# Fitting a nanobody to ribonuclease Sa

A surface of mixed charge poses an awkward chemical problem: a side chain attracted to one residue may be repelled by the next, and burying either charge means stripping away its water. This site on the bacterial guanyl-specific ribonuclease Sa was such a surface, built mostly from loops, with basic and acidic side chains among aromatic rings.

Target sequence: MSLSSLPVEAQTAQRLIHAGGPFPYSKDGIVFGNRERLLPRHPRGYYREYTVQTPGSRDRGARRIVCGGQQATAPEACYYTDDHYASFRLIAQ

Starting nanobody: QVQLQESGGGLVQPGGSLRLSCAASGSPISLYETGWYRQPPGKQREWVATIDTDGGTYYADSVKGRFAISRDNAKNTVYLQMNDLKPEDTAVYYCNARPDGDFSWGQGTQVTVSS

Folding the sequences together gives this model.
């Protein structure tokens, strides 16, 4: 699914990921373990997760981007979830 | 490692209520982001509700206004109060806790809503 088809908050989060921050939540950029193997398998430390802000909410909500790669600011692939890690869709580009 | 045990499922008529429990052992539940998920028959597991370490709660659209998640630190337990139950709420319900950017699954408890 293309980045432009995602909510504007997801597009903002993607820009911050490539910029290396600053991130709005303290848990942004932590390791995502992929224990359910919903994403392609890689060693622990390959994936990091980031909050996608939910409009009108003060908390983190259920929206996330998870990116994988050796450099956090140059990820090899990023995935979007709006259901708190229950399913993911690949972000094209 | 934290161990989770779900309970409180059962058979209930439409419009009824149930309270599910997610009892934790081995570690204080308050250290974890704890969520409920469900797997309806023949479908993929879907997210239901989450309570974060700061006590913030958020819900899937399909359950907003009907379900409430809460935590009792003294009992080391997270609850899901389910009201106004509908046949589409029929599923195995799982709780999880995320200790390290991941989550761990409980055993699940069956909820069946039918007349």
């Amino acid at each position: 699914m293309s980045l432009s088809s995602l909510p504007v908050e997801a597009q903002t989060a993607q820009r911050l990921i490539h910029a290396g921050g600053p991130f709005p939540y303290s848990k942004d950029g932590i390791v995502f373990g992929n224990r359910e193997r919903l994403l392609p398998r890689h060693p622990r430390g390959y994936y990091r997760e980031y909050t996608v802000q939910t409009p009108g909410s003060r908390d983190r909500g259920a929206r996330r981007i998870v990116c994988g790669g050796q450099q956090a600011t140059a990820p090899e692939a990023c995935y979007y979830t709006d259901d708190h890690y229950a399913s993911f869709r690949l972000i094209a580009q | 490692q934290v161990q989770l045990q779900e309970s409180g499922g059962g058979l209930v008529q439409p419009g009824g209520s149930l309270r599910l429990s997610c009892a934790a052992s081995g570690s204080p539940i308050s250290l974890y982001e704890t969520g409920w998920y469900r797997q309806p028959p023949g479908k993929q597991r879907e997210w239901v509700a989450t309570i974060d370490t700061d006590g913030g709660t958020y819900y899937a659209d399909s359950v907003k206004g009907r379900f409430a998640i809460s935590r009792d630190n003294a009992k080391n337990t997270v609850y899901l109060q389910m009201n106004d139950l509908k046949p589409e709420d029929t599923a195995v319900y799982y709780c999880n806790a995320r200790p390290d950017g991941d989550f761990s699954w409980g055993q699940g408890t069956q909820v069946t809503v039918s007349s």

Structures and outcomes alike were computed, with each edit's effect inferred from a predicted complex rather than measured. Numbering runs sequentially along each chain and follows no antibody scheme. Every variant was made from, and compared with, the current lead, initially the starting nanobody.

## 1. T57R

T57R, in the binder's CDR2, was expected to enhance affinity and became the current lead. Threonine and arginine both only grazed target D59. Long-range attraction to that aspartate may have helped, but no new contact explained the gain.

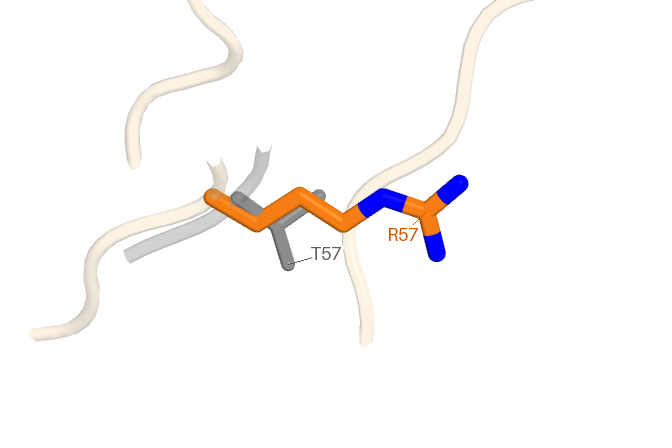
T57R, with no target residue near enough to draw; close-ups show the old side chain in gray, the new in orange and target residues in blue. These views use one predicted model apiece and draw its polar contacts as dashes; the description keeps to bonds found in a majority of the models.

## 2. D102K

A large reduction in affinity was expected from D102K in CDR3, and it was dropped. The aspartate had lain at the fringe of target R35 and R44, whereas the lysine variant could not be placed reliably. Reversing the charge beside these arginines probably turned attraction into repulsion.

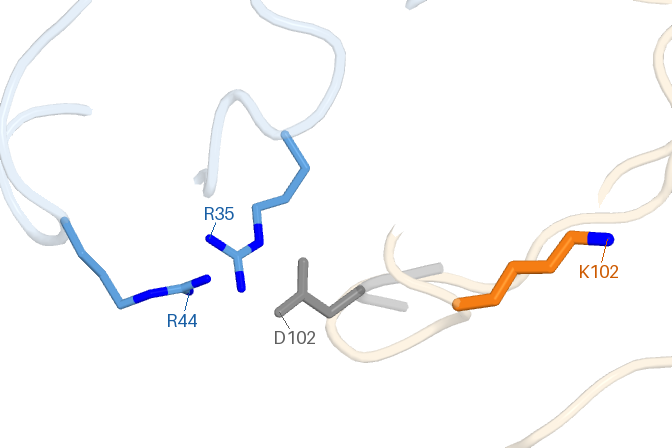
D102K laid onto the earlier design's pose, with target R35 and R44.

## 3. Y58V

Y58V in CDR2 was expected to reduce affinity and was not kept. Tyrosine had rested against target D59, R60 and G61, hydrogen-bonding to the R60 backbone. With valine the binding geometry became uncertain, perhaps because a short, branched side chain could not cover that loop.

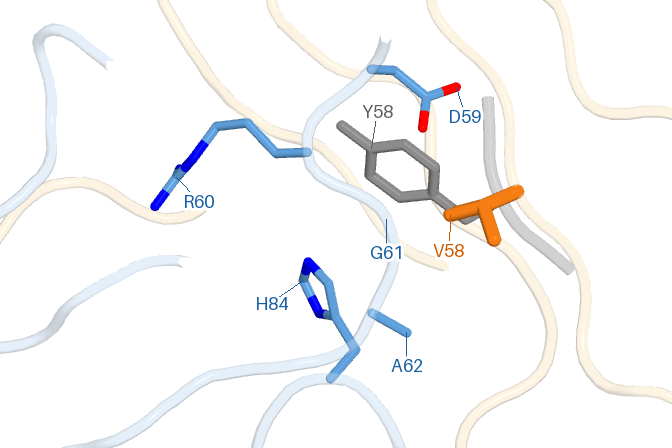
Y58V beside target D59, R60, G61, A62 and H84.

## 4. T50K

Another CDR2 edit, T50K, was expected to reduce affinity sharply and was discarded. Threonine had nestled against target H84 and hydrogen-bonded to it. No dependable arrangement emerged with lysine, whose long, charged side chain may not have fitted there.

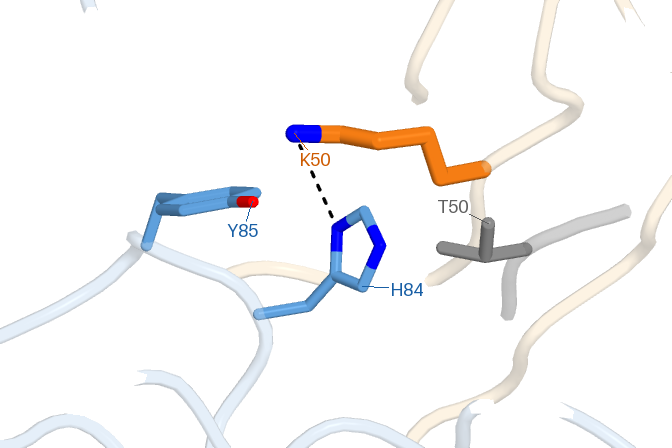
T50K with target H84 and Y85.

## 5. D102E

With D102E, affinity was expected to stay about the same, so the current lead stood. Aspartate's marginal contacts with target R35 and R44 gave way to a backbone hydrogen bond to R35, while binder Y58 lost its bond to the target R60 backbone. Set beside D102K, this suggested that charge mattered more here than length.

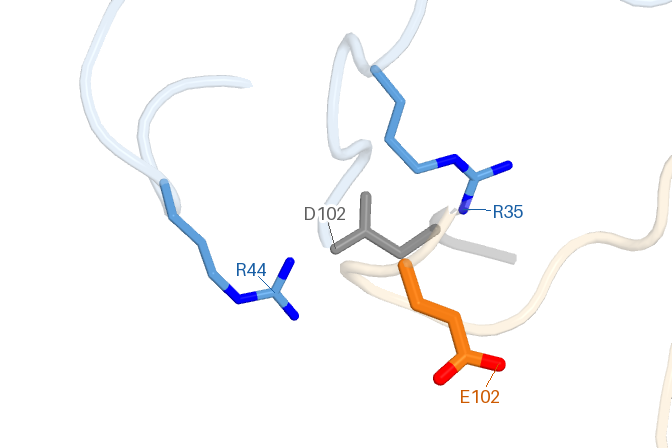
D102E with target R35 and R44.

## 6. L31N

L31N in CDR1 was expected to enhance affinity and joined T57R in the current lead. Neither leucine nor asparagine made lasting contact with the target, so the interface offered no explanation. A polar side chain may simply have suited this loop position better.

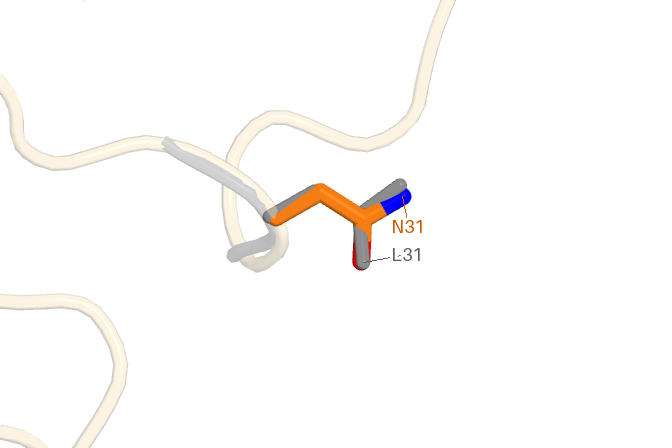
L31N, with no target residue close enough to show.

## 7. Y58H

Reduced affinity was expected for Y58H, which was set aside. Histidine hydrogen-bonded to target D59 and still lay against D59 and G61, but lost tyrosine's contact with R60. Binder D52 also came close to the like-charged target D59, and binder E33 stopped pressing against target H84. The new bond apparently did not make up for these changes.

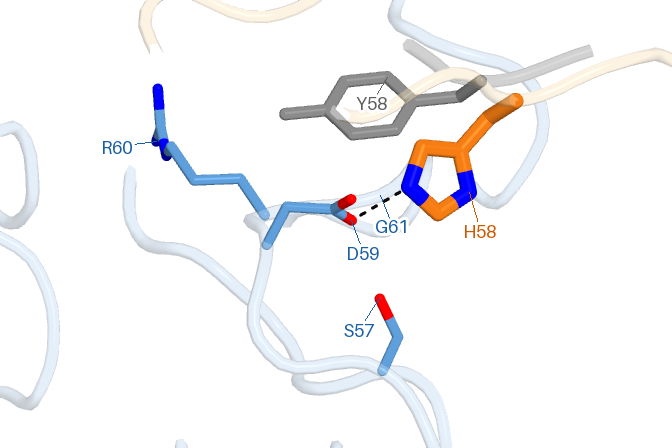
Y58H with target S57, D59, R60 and G61.

## 8. Y58N

Y58N was expected to reduce affinity greatly and went no further. Asparagine also hydrogen-bonded to target D59, but of tyrosine's packing it retained only the contact with G61. Binder D52 again approached target D59, and binder T50 lost its hydrogen bond to target H84, although binder G101 gained a backbone bond to target R35. Together, the edits at position 58 suggested that a broad ring covering the loop was worth more than a bond to D59.

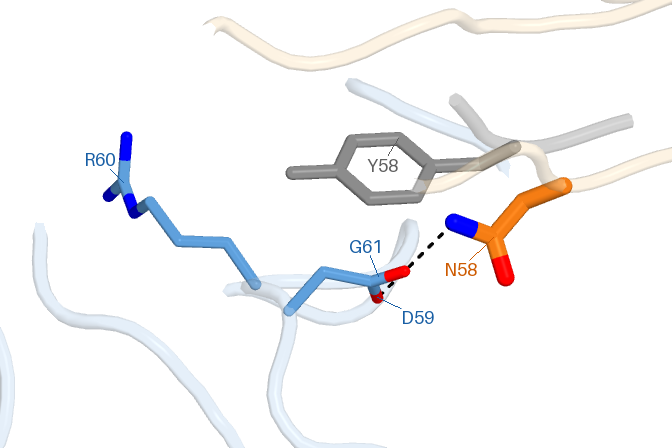
Y58N against target D59, R60 and G61.

## 9. F103D

For F103D in CDR3, affinity was expected to fall steeply, and phenylalanine stayed. Its ring had only brushed target R35 and E36, yet the aspartate variant had no well-defined binding mode. A carboxylate may have been repelled by E36, or the ring may have been supporting the binder's own loop.

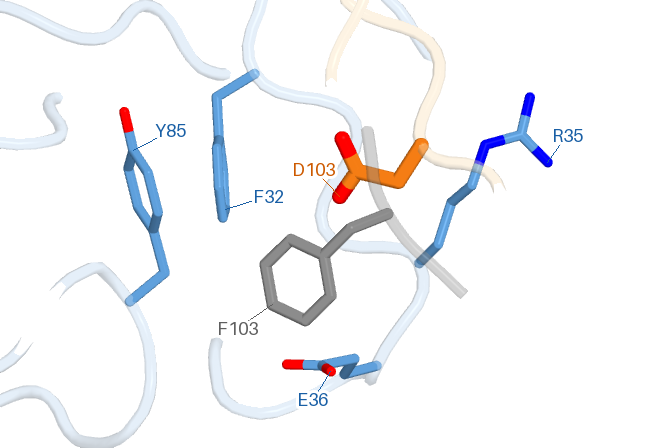
F103D among target F32, R35, E36 and Y85.

## 10. R98K

The conservative CDR3 edit R98K was expected to reduce affinity and was not adopted. Arginine had leaned on target Y85; lysine did so too and added a salt bridge to target E49. The contacts therefore did not explain the loss, though arginine's flat guanidinium group may suit an aromatic neighbor better than an amine does.

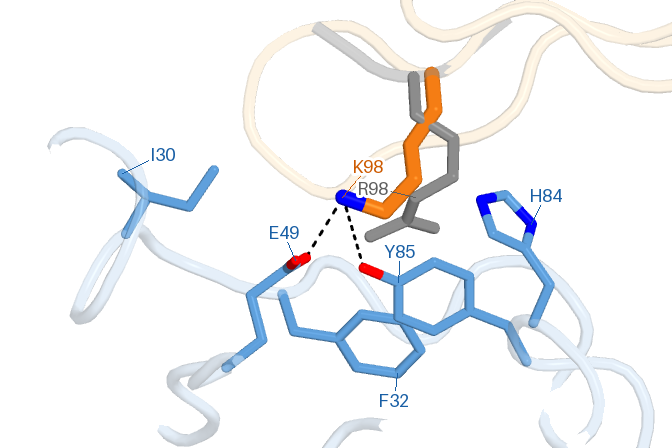
R98K with target I30, F32, E49, H84 and Y85.

## 11. T50Y

T50Y brought a large expected reduction in affinity and was rejected. Threonine's snug, hydrogen-bonded contact with target H84 was replaced by a complex too uncertain to interpret. Since lysine had fared similarly, the likeliest reading was that this position had little room for a large side chain.

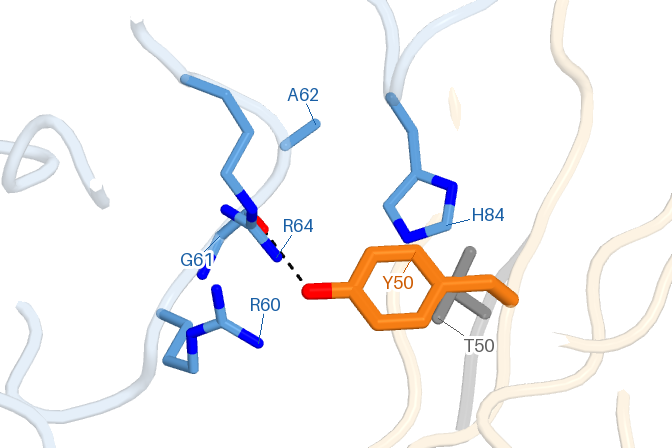
T50Y with target R60, G61, A62, R64 and H84.

## 12. G101R

Affinity was expected to drop markedly with G101R in CDR3, so glycine remained. It had made no persistent target contact, while arginine formed a backbone hydrogen bond to target R35. That bond did not account for the result; positive charge near the target's arginines, or the loss of glycine's backbone freedom, might have.

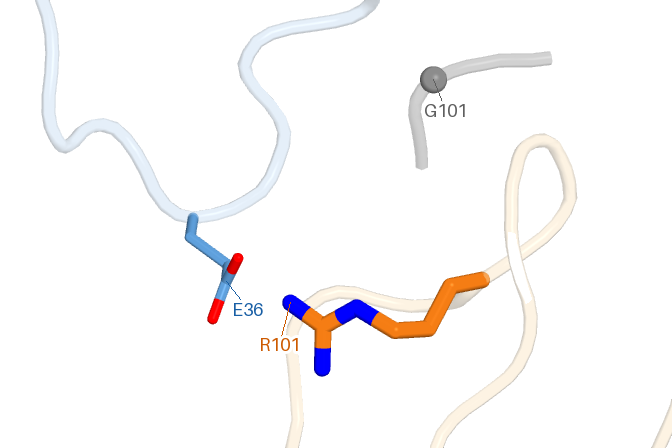
G101R near target E36, with the old binder laid onto the new pose.

## 13. E33W

E33W in CDR1 was expected to reduce affinity severely and was abandoned. Glutamate had formed salt bridges with target R60 and R64 while touching and hydrogen-bonding to H84. Tryptophan, which both removed the charge and added bulk, left the binder's placement unresolved.

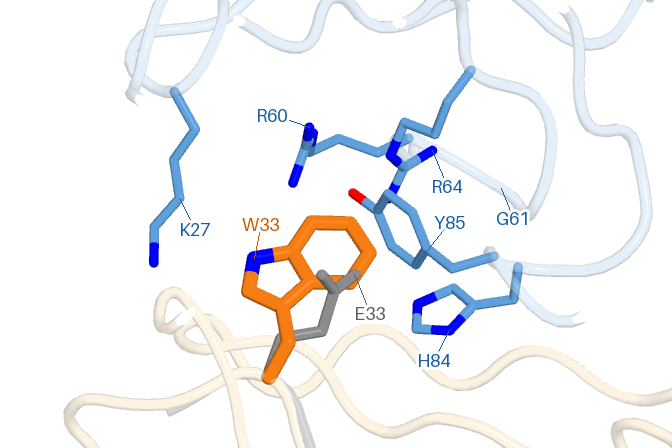
E33W laid onto the earlier design's pose, with target K27, R60, G61, R64, H84 and Y85.

## 14. E33Q

A large reduction in affinity was likewise expected from E33Q, and glutamate was retained. Glutamine has nearly the same shape and can hydrogen-bond, but cannot form salt bridges with target R60 and R64. This variant also lacked a trustworthy placement, pointing to the negative charge as the essential feature.

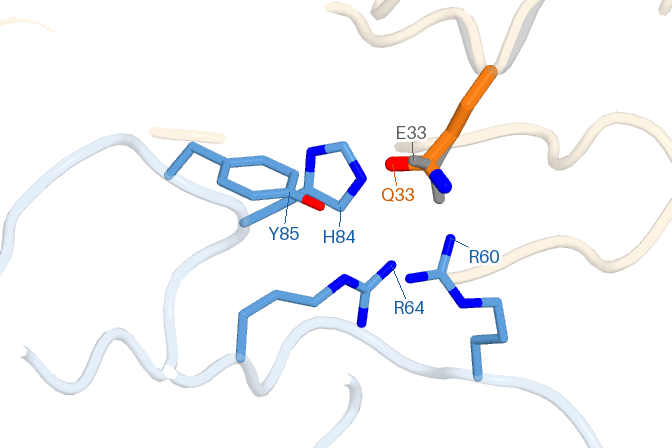
E33Q laid onto the earlier design's pose, with target R60, R64, H84 and Y85.

## 15. D100M

D100M in CDR3 was expected to reduce affinity, leaving the current lead unchanged. Aspartate had just reached target R44, whereas methionine settled against target I30 and E49. The added packing may have been worth less than a negative charge near the arginine.

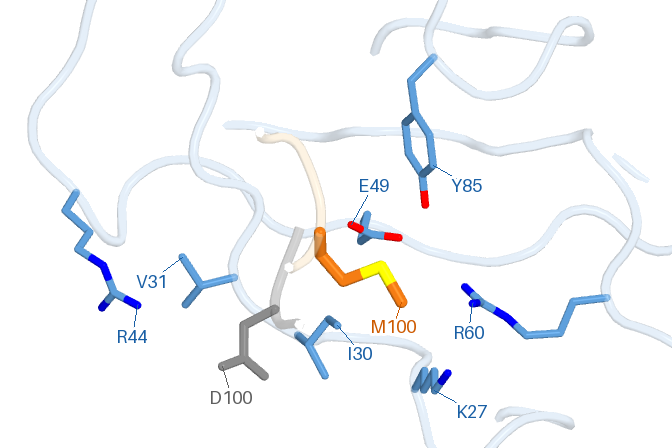
D100M with target K27, I30, V31, R44, E49, R60 and Y85.

## 16. P99V

P99V in CDR3 was expected to enhance affinity greatly and was carried forward. Proline had skimmed target I30, and valine made no consistent contact. Its neighbors changed, however: binder R98 gained a hydrogen bond to target Y85 and binder D100 a backbone bond to target R44, while binder T50 lost its bond to target H84. Removing proline's backbone constraint plausibly let CDR3 settle more favorably.

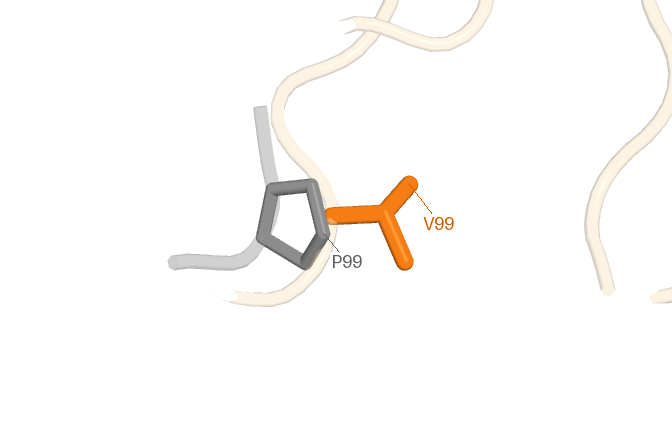
P99V, with no target residue within drawing range.

## The resulting design

The best design, L31N/T57R/P99V, was expected to have much higher affinity than the start, and its interface was predicted with confidence.

Final nanobody: QVQLQESGGGLVQPGGSLRLSCAASGSPISNYETGWYRQPPGKQREWVATIDTDGGRYYADSVKGRFAISRDNAKNTVYLQMNDLKPEDTAVYYCNARVDGDFSWGQGTQVTVSS

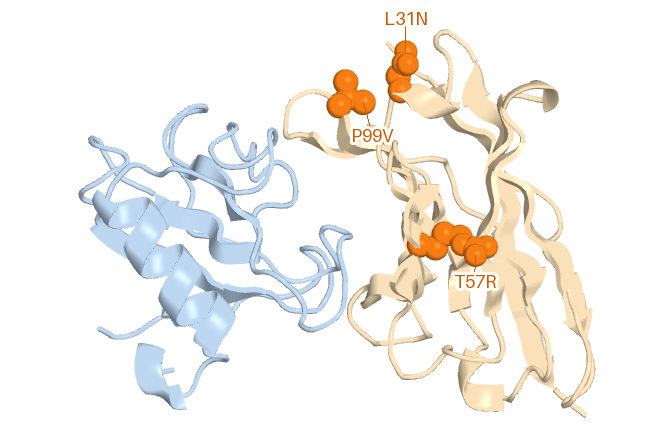
The whole final complex, with the target pale blue, the binder pale orange and side chains differing from the start as orange spheres.

## What this target wants

The predictions favored a close fit around target H84, supplied by binder E33, a small T50 and the unedited framework residues Y37 and W47. Position 33 needed its negative charge, which paired with target R64 in the final model. Position 58 favored tyrosine's broad ring across target D59, R60 and G61.

In CDR3, the predictions preferred arginine at 98, beside target Y85 and E49, and acidic residues at 100 and 102, near target R44 and R35. They favored glycine at 101 and phenylalanine at 103, which joined framework W105 against target E36. The gains came from asparagine at 31, arginine at 57 and valine at 99, all with little or no direct target contact.

The predictions argued against large side chains at 50, smaller ones at 58, neutralizing 33, positive charge at 101 or 102, and aspartate at 103. A new hydrogen bond or salt bridge was not enough to improve expected affinity when it came at the cost of a well-suited ring, charge or shape.